# Fitting a two-helix minibinder to a Fic family protein

The starting design is a minibinder of 63 residues, with two helices lying against a Fic family protein from Gammaproteobacteria. The target shown may be just one domain of that protein.

Target sequence: VLDGKRVLGLPREIQEVRNAFSAYEVMPEWQPSLRDDLLAAHALLMHGLIDDAGSYRRGGVGIYRGERLLHMAPPANRVPQLMDDLLAWLSRCELHPLIASCVFHFEFEFIHPFAGGNRRMGRLWQTLI

Starting binder sequence: DLADGYDPPGQRAALRAAVARLEALNAKYKRGEASDDEKREMTALRIDIILKTIIFLLVLGNQ

Predicted starting complex, target first:
Amino acid sequence: VLDGKRVLGLPREIQEVRNAFSAYEVMPEWQPSLRDDLLAAHALLMHGLIDDAGSYRRGGVGIYRGERLLHMAPPANRVPQLMDDLLAWLSRCELHPLIASCVFHFEFEFIHPFAGGNRRMGRLWQTLI
Amino acid sequence: DLADGYDPPGQRAALRAAVARLEALNAKYKRGEASDDEKREMTALRIDIILKTIIFLLVLGNQ
Repeated sequence: VLDGKRVLGLPREIQEVRNAFSAYEVMPEWQPSLRDDLLAAHALLMHGLIDDAGSYRRGGVGIYRGERLLHMAPPANRVPQLMDDLLAWLSRCELHPLIASCVFHFEFEFIHPFAGGNRRMGRLWQTLI
Repeated sequence: DLADGYDPPGQRAALRAAVARLEALNAKYKRGEASDDEKREMTALRIDIILKTIIFLLVLGNQ
């Protein structure tokens, strides 16, 4: 395996690490309450890993452990409004940044706005806040 | 059918209640009107919010 671009079992993990470093390099330029910055971060973080990097999910998502449903995220057509509401809350929030980041992380994962990479995005954004 | 998502055993509702109470106390604190008991409650609420977030994220697991 010469080049992590396309092949064989391990390229995905290498691409994930490269994307994470790229996102952390750009992170100081993003404002955490701006939707366009959130989407740009997802595009960078998930580059080459999923088809809809940088866009909210278009389908529903359930999160299971075995056959047990742990969480059914909101319908896809609600995601833009729910995220705009969350980002508006963040922009007005006067709580300590540690607390605001925890609340944001919780709500972000509850909404589960992307088809993939939600956990990585949640951790990245918590760090930024 | 679930406009805002499924909230297993009310974890989101509990978090949102804690946040609302903390925001109210924080505003009172900024006005200089928080009692010593209310300041201690603020500290307890912050810890509660952190723990609820950690627990939810651990339970939610993977994606």

The binder's first helix runs past the target's Phe110, Phe106, Val103 and Leu95, forming salt bridges with Glu107 and Glu94. Its second helix returns along the target's Ile99, Cys102, His105 and Glu109. Every structure and outcome here comes from a computer prediction, and none from a lab measurement. Each mutant is made from the best design so far and compared with it.

1. What happens with asparagine in place of Gln63? This last residue of the binder only grazes the target's Arg119. Predicted affinity holds steady, and the starting design stays. The shorter amide grazes the same arginine, so the interface seems to gain and lose little.

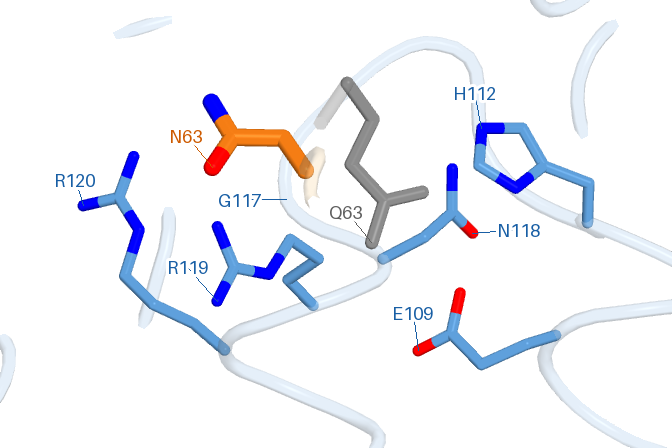
Asparagine (orange) in place of the binder's Gln63 (gray), with target residues including Glu109, His112 and Arg119 in blue. These views use one predicted model apiece and draw its polar contacts as dashes; a bond that most other predictions lack is treated as absent in the text.

2. How does the binder fare with glutamine in place of Lys30? The lysine, in the first helix, forms a salt bridge with the target's Glu94. The mutant ranks about the same and is set aside. Neutral glutamine only brushes Glu94, suggesting that the charge pair contributes little.

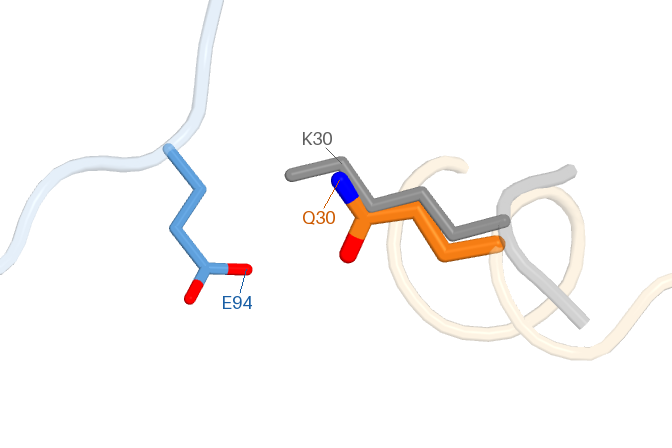
Glutamine in place of the binder's Lys30, beside the target's Glu94.

3. What about lysine in place of Arg46, which rests against the target's Ile99 from the second helix? The predicted effect is neutral, so arginine stays. Lysine keeps the contact, probably because both residues have a long hydrocarbon stem to lay against isoleucine.

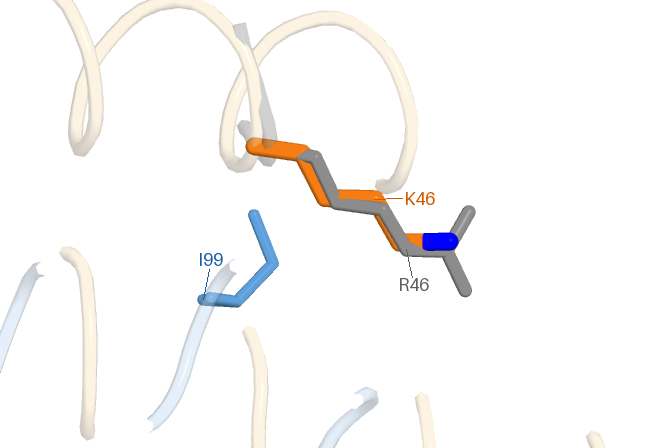
Lysine in place of the binder's Arg46, beside the target's Ile99.

4. What does alanine in place of Lys30, the partner of the target's Glu94, do? Again the ranking hardly moves, and lysine remains. Alanine has no lasting contact with the target. Together with the glutamine mutant, this suggests the salt bridge is dispensable, perhaps because water competes for both charges.

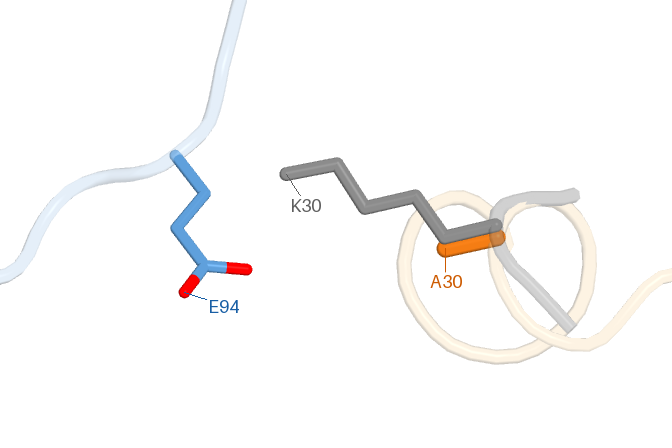
Alanine in place of the binder's Lys30, near the target's Glu94.

5. Does methionine in place of Arg46 matter where the binder meets the target's Ile99? No real change in affinity is expected, and the starting design stands. Methionine covers Ile99 as arginine and lysine do, so a long side chain appears to serve with or without a charge.

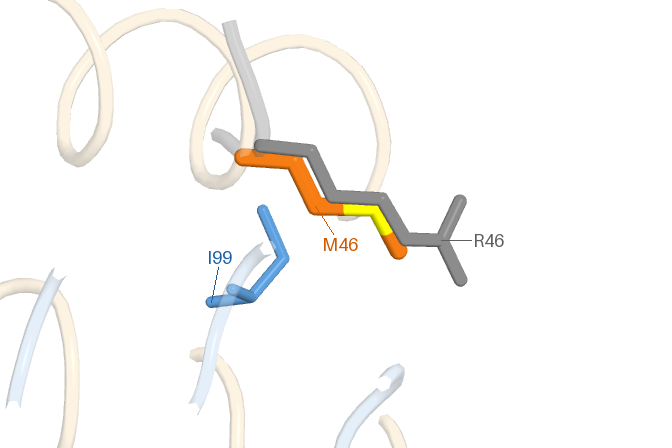
Methionine in place of the binder's Arg46, beside the target's Ile99.

6. What follows from aspartate in place of Glu23 together with alanine in place of Gly61? In the first helix, Glu23 hydrogen-bonds to the target's Trp89 and lies against Leu95, while Gly61, in the binder's tail, skims the target's Arg119. The pair ranks worse and is dropped. Aspartate hardly reaches either partner, and alanine still only skims Arg119. The shorter acid's lost hydrogen bond is a plausible cause, though the two replacements cannot be separated.

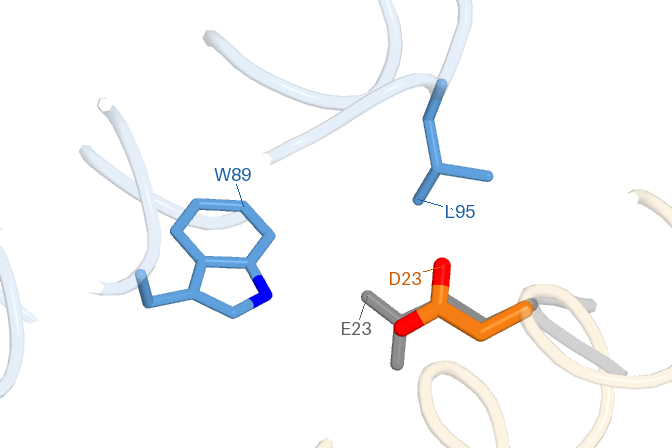
Aspartate in place of the binder's Glu23, near the target's Trp89 and Leu95.

7. How about asparagine in place of Gly5 plus isoleucine in place of Leu60? Gly5, in the opening loop, lightly touches the target's Met72, Ala73, Pro74 and Phe110. Leu60 ends the second helix against the target's Ile63, His71 and Glu109. Predicted affinity rises, making this the best design so far. Asn5 makes no stable contact, while Ile60 keeps Ile63 and Glu109, leaves His71 and adds a backbone hydrogen bond to the target's Arg119. The binder's Phe56 now meets His71, and its Tyr6 meets the target's Pro74 and Pro75. The region may settle more snugly, but neither replacement can claim the credit alone.

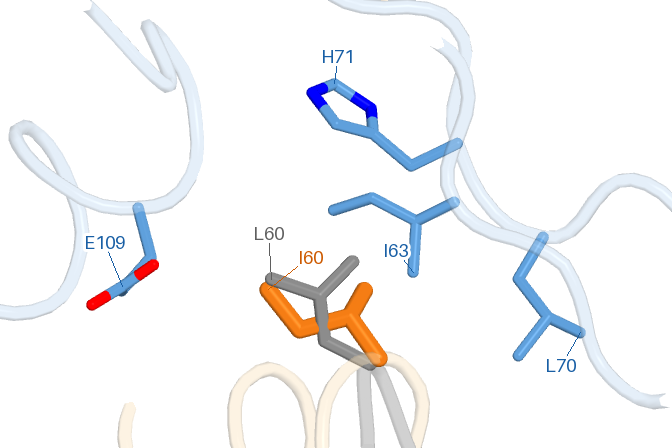
Isoleucine in place of the binder's Leu60, among the target's Ile63, Leu70, His71 and Glu109.

8. What is the effect of methionine in place of Ile49, a second-helix residue that sits against the target's Ile99? It is expected to reduce affinity, so isoleucine stays. Methionine still touches Ile99; elsewhere, the binder's Val19 gains the target's Trp89 and its Phe56 loses His71. The contacts offer no clear explanation, although a flexible chain may fit here less well than a compact, branched one.

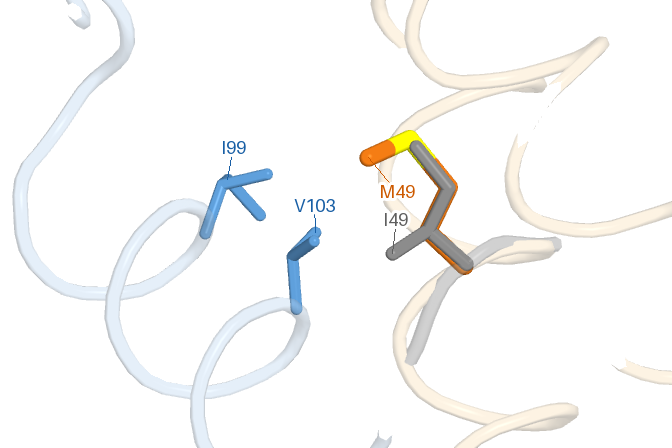
Methionine in place of the binder's Ile49, near the target's Ile99 and Val103.

9. What comes of valine in place of Asn26 and tryptophan in place of Ile49? Asn26, in the first helix, hydrogen-bonds to the backbone of the target's Glu94 and touches Leu95, while Ile49 meets Ile99. The mutant ranks far worse and is discarded. The prediction settles on no reliable binding arrangement, so there are no new contacts to read. Valine's side chain cannot hydrogen-bond and tryptophan may be too bulky, but either explanation is conjecture.

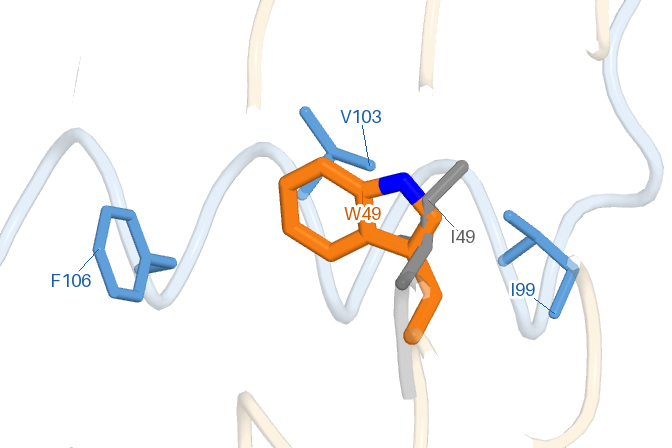
Tryptophan in place of the binder's Ile49, with the target's Ile99, Val103 and Phe106.

10. How does the design respond to glutamate in place of Pro9 and arginine in place of Lys52? Pro9, early in the first helix, has no regular target partner, and Lys52, in the second, just brushes the target's Phe106. The predicted effect is positive, and both replacements carry forward. Glu9 leans on the target's Phe110, while Arg52 remains at the fringe of Phe106. The binder's Pro8 gains the target's His71, as its Tyr6 leaves Pro74 and Pro75 and its Asp7 leaves Phe110. A better seating of the helix's start could be responsible, though neither replacement is tested alone.

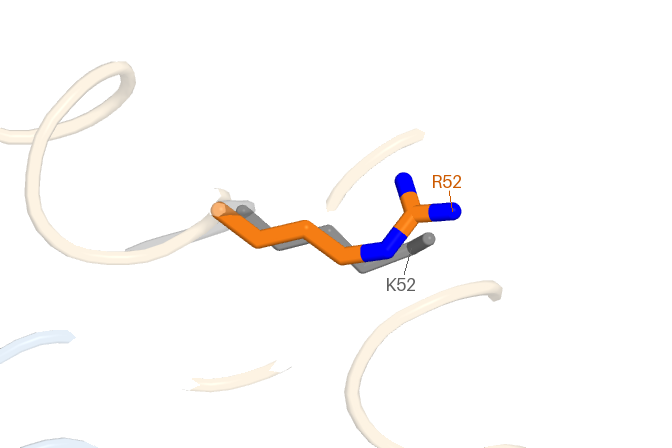
Arginine in place of the binder's Lys52, with no target residue near enough to be drawn.

11. What happens with tryptophan in place of Gly61, the tail residue that skims the target's Arg119? Predicted affinity is essentially unchanged, and glycine stays. Tryptophan lies against the target's Glu109 and Arg119 and makes a backbone hydrogen bond to the latter, while the binder's Asn62 reaches the target's Arg65. There is evidently room for the ring in the model, but the extra contacts bring no clear benefit.

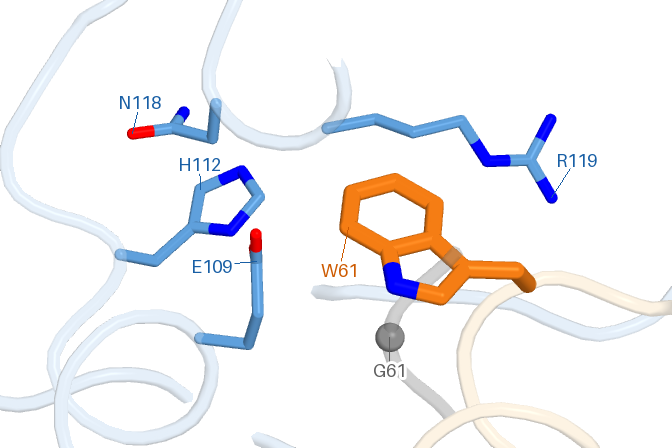
Tryptophan in place of the binder's Gly61, near the target's Glu109, His112 and Arg119, with the old binder laid onto the new pose.

12. What about glutamate in place of Leu22 alongside methionine in place of Ile50? Leu22, in the first helix, covers the target's Leu95, and Ile50, in the second, touches its Ile99. Predicted affinity falls sharply, and the pair is dropped. Glutamate hardly meets Leu95, which the binder's Asn26 also loses. Methionine keeps Ile99 and adds the target's Leu98, and the binder's Val59 gains a backbone hydrogen bond to Arg65. A charge beside a greasy patch is a likely culprit, but methionine may share the blame.

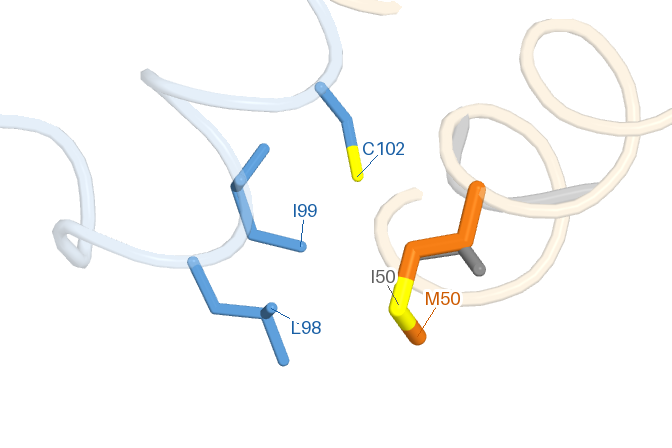
Methionine in place of the binder's Ile50, beside the target's Leu98, Ile99 and Cys102.

13. How do arginine in place of Pro8 and tryptophan in place of Arg52 fare? Pro8 rests on the target's His71 at the start of the first helix, and Arg52 brushes its Phe106. The predicted effect is strongly negative, so neither is kept. Arg8 touches the target's Leu70 and His71 and hydrogen-bonds to the Leu70 backbone, while Trp52 finds no consistent partner. The binder's Ile60 regains a backbone hydrogen bond to Arg119, but its Thr53 loses the bond to the backbone of the target's Cys102. That central loss may outweigh the gains at the edge, though which replacement causes it is unclear.

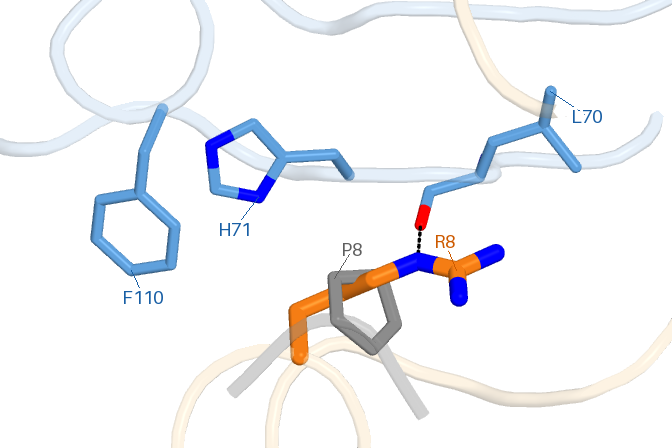
Arginine in place of the binder's Pro8, near the target's Leu70, His71 and Phe110.

14. What does aspartate in place of Asn62 do in the tail, where asparagine only grazes the target's Arg119? It is expected to enhance affinity, and the mutant becomes the best design so far. Aspartate forms a salt bridge with the target's Arg123, and the binder's Val59 gains a contact with Leu70. Since the side chain scarcely changes size, the likely advantage is its negative charge beside two target arginines.

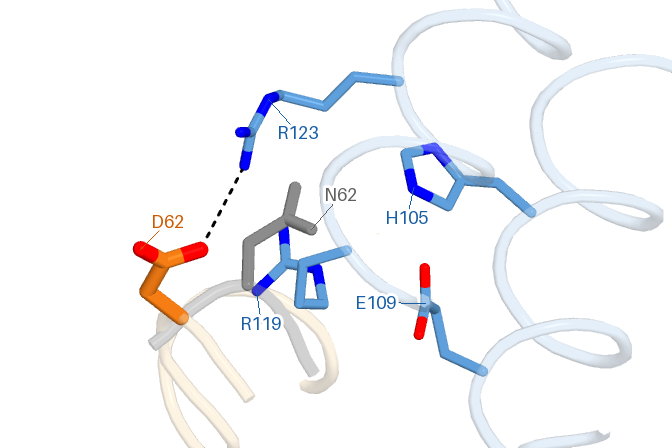
Aspartate in place of the binder's Asn62, near the target's His105, Glu109, Arg119 and Arg123.

15. Does leucine in place of Ile50 make a difference against the target's Ile99? The mutant ranks worse, and isoleucine remains. Leucine touches both Ile99 and Cys102 of the target, and the binder's Ile60 picks up its backbone bond to Arg119. However, the binder's Thr53 again loses its hydrogen bond to Cys102. Like methionine before it, leucine reaches an additional target residue, and its different branching may nudge the helix out of position.

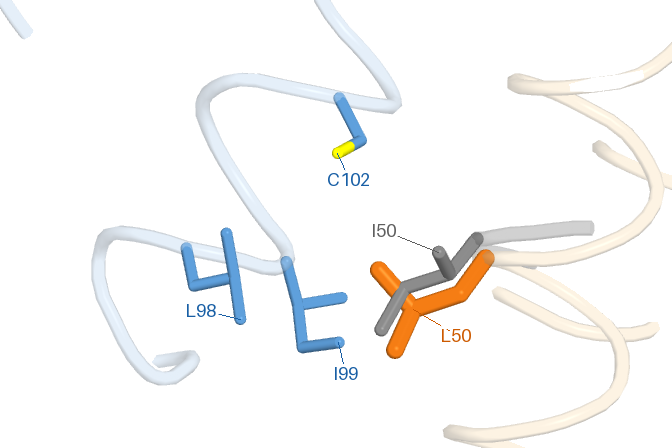
Leucine in place of the binder's Ile50, beside the target's Leu98, Ile99 and Cys102.

16. What about aspartate in place of Asn5, which now lightly touches the target's Arg68 from the opening loop? The predicted effect is negligible, so asparagine stays. Aspartate makes the same faint contact and forms no salt bridge, suggesting that an opposite charge needs good placement to help.

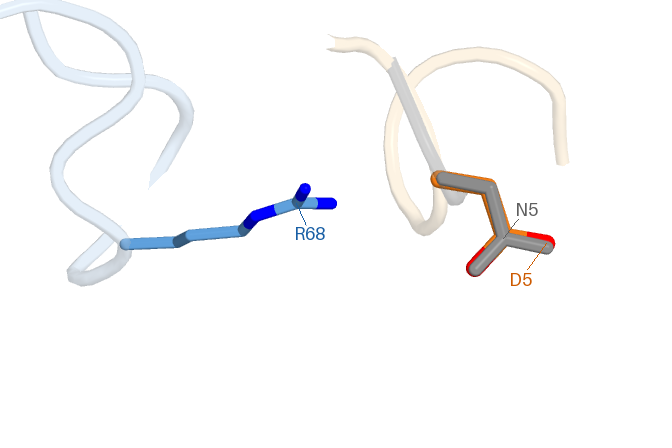
Aspartate in place of the binder's Asn5, near the target's Arg68.

17. What results from methionine in place of Leu22 with alanine in place of Gly61? Leu22 covers the target's Leu95, and Gly61 now makes a backbone hydrogen bond to its Arg119. Predicted affinity falls, and the pair is set aside. Methionine keeps Leu95, but alanine loses the hydrogen bond, and the binder's Asp1 and Ala3 let go of the target's Arg65. Both mutants carrying this alanine rank worse, yet it is never tested alone, and tryptophan's neutral result argues against simple crowding.

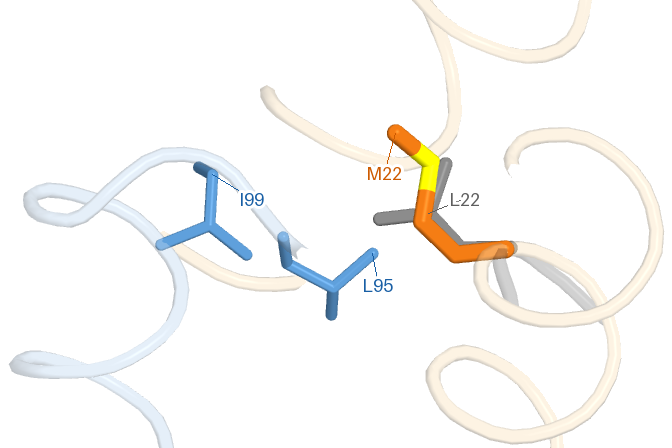
Methionine in place of the binder's Leu22, near the target's Leu95 and Ile99.

The best design overall is mutant 14, which carries Asn5, Glu9, Arg52, Ile60 and Asp62. It ranks far better than the start, and its interface is predicted with confidence.

Final binder sequence: DLADNYDPEGQRAALRAAVARLEALNAKYKRGEASDDEKREMTALRIDIILRTIIFLLVIGDQ

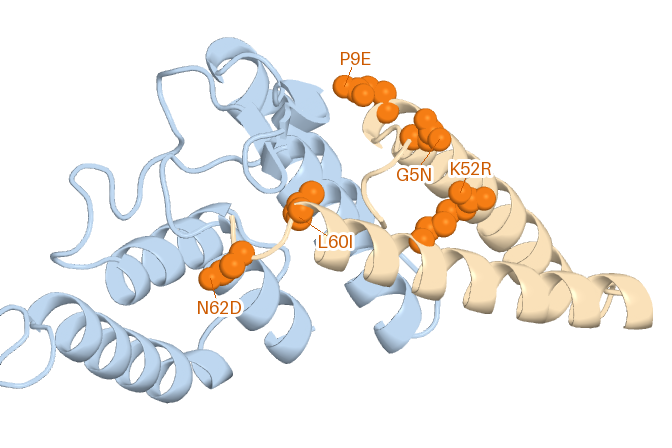
The final complex, with the target in pale blue, the binder in pale orange and the side chains that differ from the start as orange spheres.

So what does this target want? The predictions favor a nonpolar face along its helices: the binder's Leu22 on Leu95, Ile49 and Ile50 on Ile99, Val19 on Val103, and Leu15 and Phe56 on Phe106. Single replacements support isoleucine at binder positions 49 and 50, whereas positions 15, 19 and 56 go untested. Long side chains, charged or neutral, serve at position 46, and position 30 needs no charge.

Around that face, the favored design keeps hydrogen bonds from its Thr53 to the target's Cys102 backbone and from its Glu23 to Trp89, while its untested Arg12 and Arg16 pair with the target's Glu107. Its Ile60 rests against the target's Ile63 and Glu109, and its Asp1 and Asp4 meet the target's Arg65 and Arg68. The clearest single predicted gain comes from an acid at binder position 62, facing the target's Arg123.

The predictions argue against methionine at binder position 49 and leucine at 50. More tentatively, since these come only in pairs, they discourage a charge at 22, a shorter acid at 23, tryptophan at 49 or 52, arginine at 8, valine at 26, methionine at 22 or 50, and alanine at 61. They favor a close-fitting nonpolar core with well-placed polar partners over simply adding contacts.